# What does a Cytophagales LVIVD repeat protein ask of a minibinder?

An isoleucine on a strand of the target, an LVIVD repeat-containing protein from Cytophagales, offers a binder two holds: a backbone to pair with and a nonpolar side chain to cover. Here a 69-residue minibinder is varied against that site. Every structure and every change in binding is a computed prediction, unconfirmed by measurement.

Target sequence: MMKTLPHLLLTLLILSSCMTSPDETPVNGELFQGLGYKPIYATGAELKNVNITTSEALRSPGKIYILDRYLFVNEMGKGVHIIDNSDPKNPKNLSFISILGNYDIAAKGTWLYADNATDLLVFDISNPVEPKLSKRIANAIPMHNYPPFQNVYFECVDNKKGTIVGWEKVTMAAKPNCFR

Starting binder: MDYIAKVIFVDENGERYSLDGVSYDREPEEGEEYYILLLENKDGVFNIYQIPVDEDLDESIDEIYEKEK

That isoleucine is target Ile66, and the binder's third strand pairs with it and with target Ile64. The starting binder is the current lead until a design surpasses it. Residues belong to the binder unless marked as the target's.

## Design 1

Ala5 goes to Val, Val7 to Leu, Tyr17 to Phe and Gly21 to Lys. Of the old residues, only Val7 makes firm contact, with target Ile64. Would skipping this design mean missing a better binder?

No, predicted binding is about the same, and the current lead stays. The binder shifts, none of the new residues holds the target, and Ser23 loses its backbone pairing. The contacts do not explain the level result.

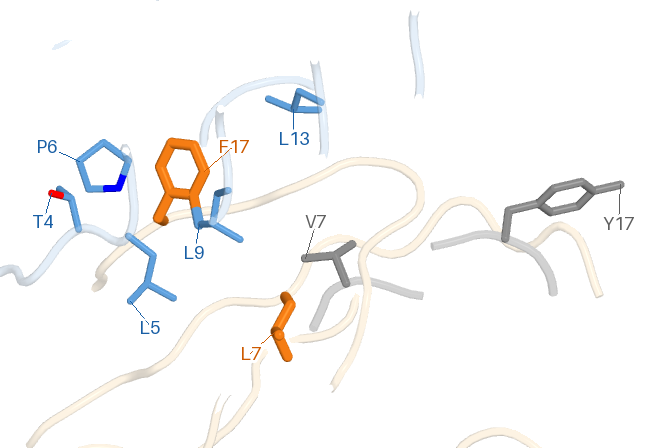
Val7 to Leu and Tyr17 to Phe, old side chains gray and new orange, with the old binder overlaid on the new pose near target Leu5, Pro6, Leu9 and Leu13 in blue. These views use one predicted model apiece and draw its polar contacts as dashes; the text goes by what most predictions agree on, which may be fewer bonds.

## Design 2

Val22 rests on target Ile64 and Ile66, Asp43 hydrogen-bonds to target Arg59, and Phe46 covers target Leu58, Arg59 and Pro61. What is the verdict on Val22 to Ile, Asp43 to Lys and Phe46 to Asn?

Unfavorable: predicted binding is weaker. No reliable pose emerges, but polar Asn may suit the leucine and proline poorly, and Lys may repel the arginine.

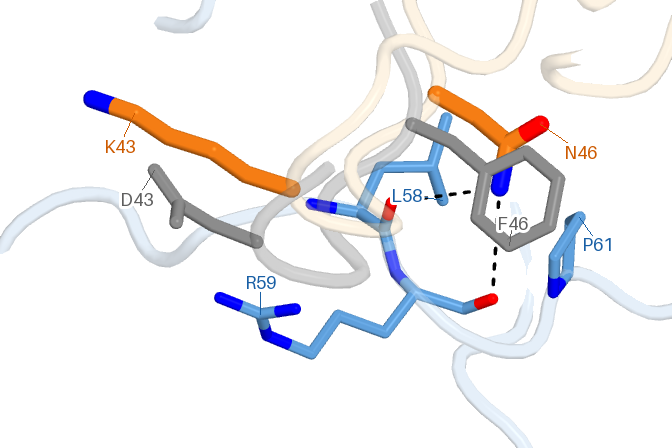
Phe46 to Asn and Asp43 to Lys, with target Leu58, Arg59 and Pro61.

## Design 3

Tyr24 lies against target Ile66, Val45 against target Ala57 and Phe46 over the target's Leu58 loop, while Tyr34 has no lasting contact. Does binding fall after Tyr24 to Trp, Tyr34 to Phe, Val45 to Ala and Phe46 to His?

Yes, it is predicted to fall. The binder's placement is uncertain, though smaller Ala and more polar His plausibly loosen the fifth strand's hold on that loop.

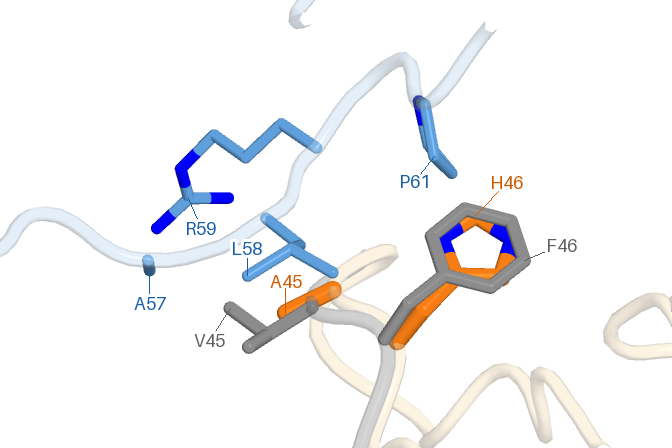
Phe46 to His and Val45 to Ala, overlaid on the earlier pose, with target Ala57, Leu58, Arg59 and Pro61.

## Design 4

Phe9 touches target Pro61, Val22 and Ile36 meet target Ile66, and Ile48 sits among target Leu58, Leu71, Ile83 and Pro91. Would Phe9 to Tyr, Val22 to Ile, Ile36 to Lys and Ile48 to Met make the binder better?

Probably not; it is predicted to be worse, with no dependable pose. Lys may bring charge onto a nonpolar surface, and flexible Met may fit less snugly than branched Ile.

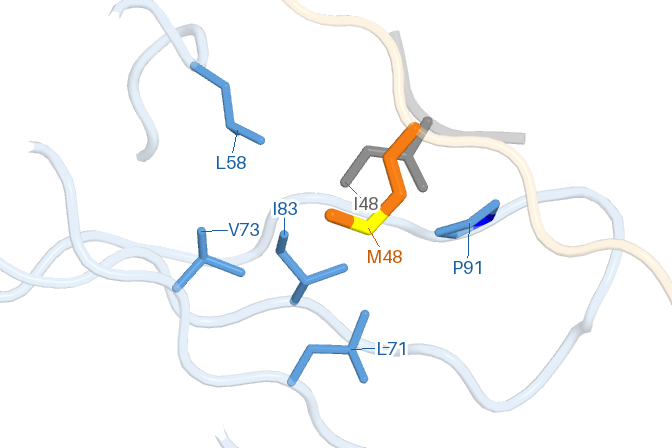
Ile48 to Met, with target Leu58, Leu71, Val73, Ile83 and Pro91.

## Design 5

Phe9 and Phe46 share target Pro61, Gly21 grazes the target strand, and Ser23 pairs with it. What is expected of Phe9 to Tyr, Gly21 to Val, Ser23 to Ile and Phe46 to Val?

Modelled binding is essentially unchanged, so nothing is carried forward. Val46 retains the contacts of Phe, suggesting that a smaller nonpolar residue can serve there. The binder shifts and loses strand pairing, perhaps offset by Tyr49 reaching target Lys89 and Pro91.

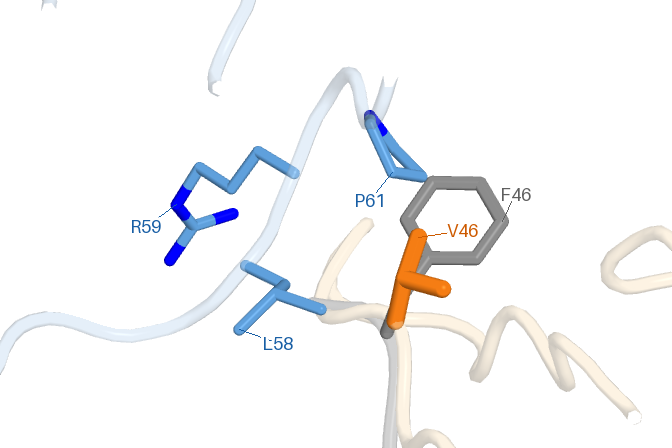
Phe46 to Val, with target Leu58, Arg59 and Pro61.

## Design 6

Ala5 brushes target Ile66, Leu19 lies on target Gly62 and Ile64, and Gln50 hydrogen-bonds to target Asn85 and touches target Pro88. Glu63, in the helix, has no steady partner. Do Ala5 to Ile, Leu19 to Pro, Gln50 to Phe and Glu63 to Lys send binding up, down or nowhere?

Up, by a large predicted margin, and this becomes the current lead. Ile5 presses on target Ile66 and Phe50 on target Pro88 and Lys89, while Pro19 only skims target Gly62. Phe9 also gains target Ile64. Burying more nonpolar surface may outweigh the lost hydrogen bond, though no single substitution can take the credit.

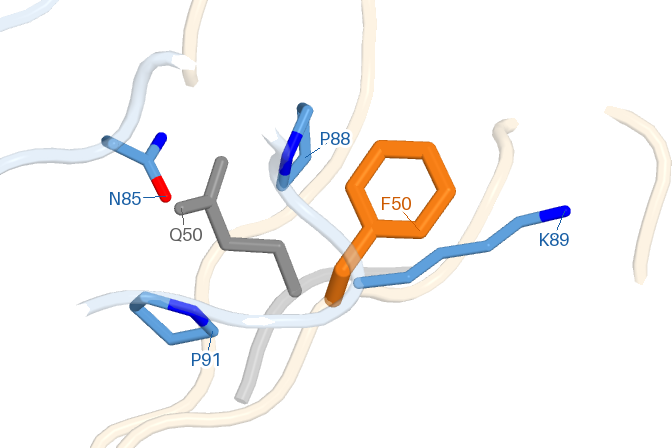
Gln50 to Phe, with target Asn85, Pro88, Lys89 and Pro91.

## Design 7

Asp2 goes to Lys, Val10 to Ala and Glu40 to Gln, all at positions without steady target contact. Would leaving these out mean missing a better binder?

Yes, predicted binding improves, and all three join the current lead. Gln40 lightly touches target Arg59, and the other two still make no lasting contact, so the gain has no clear explanation at the interface.

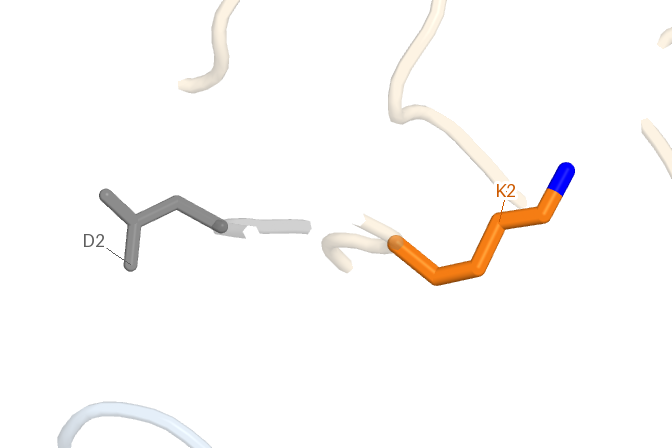
Asp2 to Lys, with the old binder overlaid on the new pose and no target residue near enough to draw.

## Design 8

In the current lead, Tyr34 hydrogen-bonds to target Asn85 and leans on target Pro88. Val45 meets target Ala57, Pro19 skims target Gly62, and Pro28 has no partner. What is the verdict on Pro19 to Leu, Pro28 to Ile, Tyr34 to Phe and Val45 to Glu?

Unfavorable: computed binding is much weaker. Glu45 forms a salt bridge with target Arg59, but Phe34, lacking the hydroxyl, lets go, and Gly21 loses its backbone bond to target Ile64. Those losses may outweigh the new charge pair.

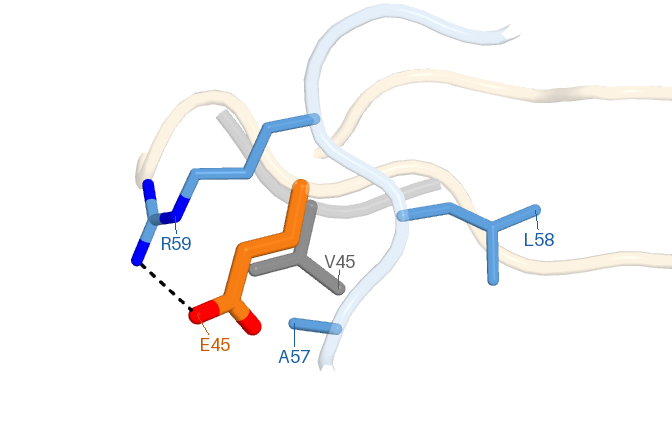
Val45 to Glu, with target Ala57, Leu58 and Arg59.

## Design 9

Tyr24 covers target Ile66, Val45 target Ala57, and Phe50 target Pro88 and Lys89. Does binding drop with Tyr24 to Glu, Val45 to Lys and Phe50 to Tyr?

Yes, the predicted drop is steep. Tyr50 gains a hydrogen bond to target Asn85, but the binder moves, and both Glu24 and Val22 come off target Ile66. A carboxylate is probably poor cover for that isoleucine, and Lys45 now sits against like-charged target Arg59.

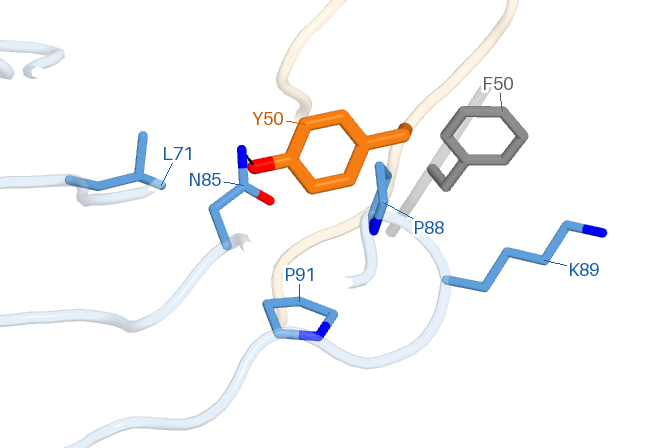
Phe50 to Tyr, with target Leu71, Asn85, Pro88, Lys89 and Pro91.

## Design 10

Phe9 spans target Pro61 and Ile64, Tyr24 rests on target Ile66, and Tyr34 holds target Asn85 and Pro88. Would Phe9 to Tyr, Tyr24 to Arg and Tyr34 to Leu improve the binder?

Probably not; it is modelled as far worse. All three positions disengage, the pose changes, and backbone bonds to target Ile64 break. Since Tyr9 also appears in the level Design 5, the lost rings at 24 and 34 are the likelier causes.

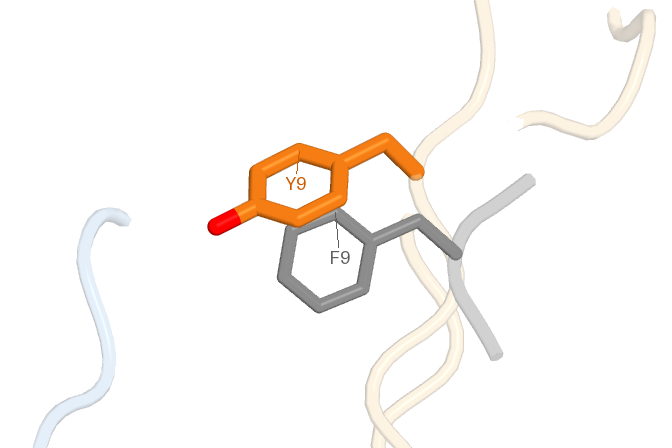
Phe9 to Tyr, with the old binder overlaid on the new pose and no target residue within drawing range.

## Design 11

Asp25 bonds to the backbone of target Ile66 and Asp68, Tyr34 bonds to target Asn85, Ile36 grazes target Leu71, and Phe46 covers the target's Leu58 loop. What is expected of Asp25 to Glu, Tyr34 to Met, Ile36 to Val and Phe46 to His?

Predicted binding is greatly diminished. Val36 settles against target Leu71 and His46 adds a hydrogen bond to target Leu58, but the bonds to target Asp68 and Asn85 disappear. Glu may be too long for the first, and Met has no hydroxyl for the second.

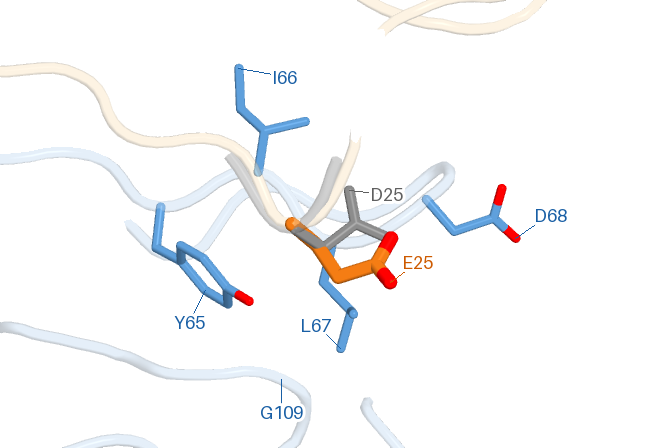
Asp25 to Glu, with target Tyr65, Ile66, Leu67, Asp68 and Gly109.

## Design 12

Ile4 lies on target Ile66, Asp20 brushes target Gly62, Lys63 and Met76, and Ile48 nestles against target Ile83 and Pro91. Is binding up, down or flat after Ile4 to Ala, Asp20 to Ser and Ile48 to Val?

Far down, in the prediction. The binder cannot be placed with confidence, but trimming two isoleucines plausibly leaves gaps over two nonpolar patches.

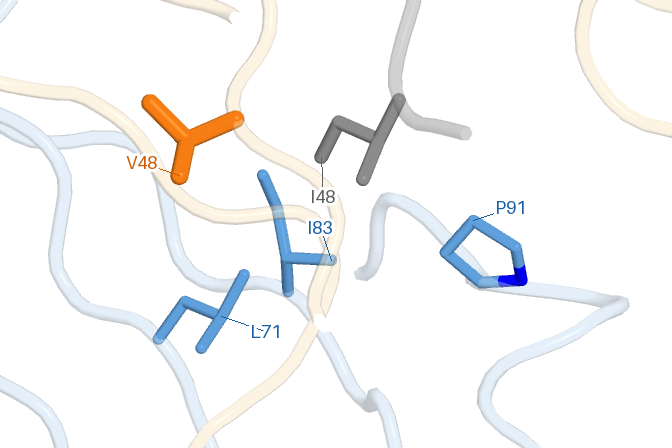
Ile48 to Val, overlaid on the earlier pose, with target Leu71, Ile83 and Pro91.

## Design 13

Asp20 touches the target only lightly, Gly21 pairs with target Ile64, Val45 meets target Ala57, and Phe50 covers target Pro88 and Lys89. Would passing over Asp20 to Pro, Gly21 to Phe, Val45 to Glu and Phe50 to Met forfeit a better binder?

No, predicted binding declines sharply. Phe21 keeps the backbone bond, Glu45 again forms a salt bridge with target Arg59, and Met50 touches target Asn85 and Pro88. These contacts leave the decline unexplained, although losing the ring at 50 may contribute.

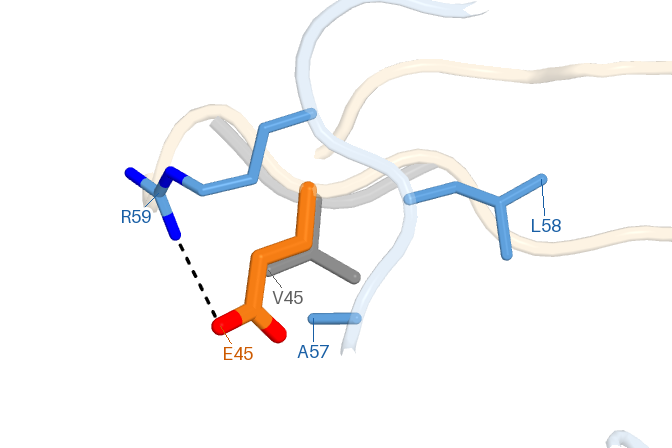
Val45 to Glu, with target Ala57, Leu58 and Arg59.

## Design 14

Asp25 holds target Ile66 through Asp68, while Val45 and Phe50 seat the fifth strand on target Ala57 and Pro88, respectively. What is the verdict on Asp25 to Glu, Val45 to Ser and Phe50 to Trp?

Unfavorable: modelled binding is far weaker, with no trustworthy pose. Trp may be too bulky for the target's Pro88 loop, and Ser offers little nonpolar surface.

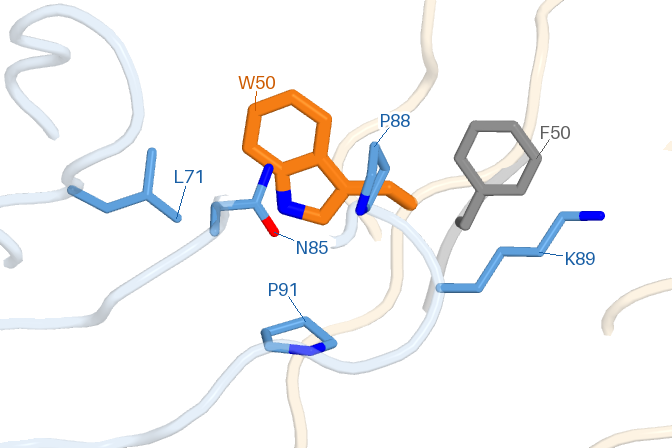
Phe50 to Trp, with target Leu71, Asn85, Pro88, Lys89 and Pro91.

## Design 15

Asp20 skims target Lys63, while Tyr34 and Phe50 share target Pro88. Does binding go down after Asp20 to Ile, Tyr34 to Arg and Phe50 to Ile?

Yes, it is predicted to go down a long way. Ile20 rests on target Lys63 and Ile50 on target Asn85, Pro88 and Pro91, but Arg34 finds no stable partner. Aromatic rings often stack well on proline, so removing both may be the cost.

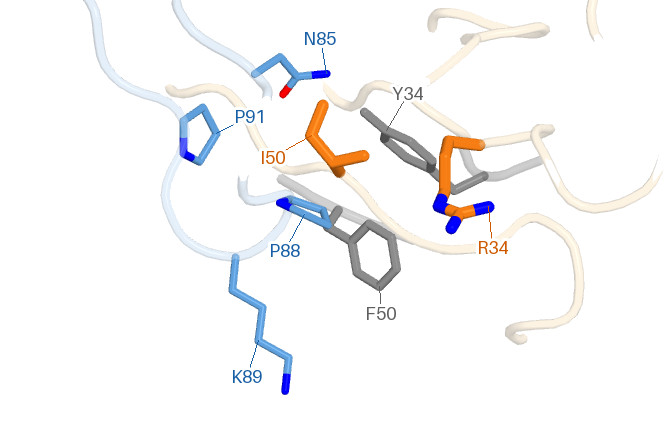
Phe50 to Ile and Tyr34 to Arg, with target Asn85, Pro88, Lys89 and Pro91.

## Which design comes out best?

Design 7 does, with a confidently modelled interface and far better predicted binding than the start. It carries Asp2 to Lys, Ala5 to Ile, Val10 to Ala, Leu19 to Pro, Glu40 to Gln, Gln50 to Phe and Glu63 to Lys.

Final binder: MKYIIKVIFADENGERYSPDGVSYDREPEEGEEYYILLLQNKDGVFNIYFIPVDEDLDESIDKIYEKEK

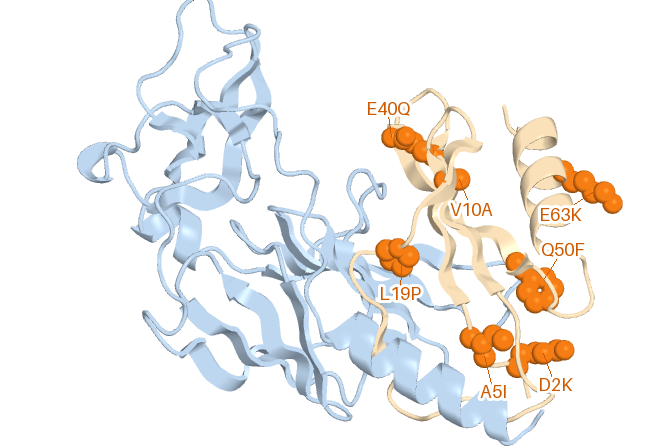
The final complex, with the target pale blue, the binder pale orange and the side chains that differ from the start as orange spheres.

## What does this target want from a binder?

The predictions favor a binder whose backbone pairs with target Ile64 and Ile66 through positions 21, 23 and 25, with short Asp25 also bonding to target Asp68. Nonpolar and aromatic side chains cover this seam: Tyr3, Ile4, Val22 and Tyr24 around target Ile66, and Phe9 across target Pro61 and Ile64.

They also favor nonpolar residues along the fifth strand: Val45 on target Ala57, Phe46 on the target's Leu58 loop, Ile48 against target Ile83 and Pro91, and Phe50 on target Pro88 and Lys89. Beside these, Tyr34 supplies a ring for target Pro88 and a hydrogen bond to target Asn85.

Because the substitutions come in groups, each preference is an inference. On that footing, the predictions argue against charge at 24, polar residues at 45 or 46, smaller side chains at 4 and 48, and replacing Tyr34 or Phe50. They give no support to trading established packing for an extra salt bridge or hydrogen bond.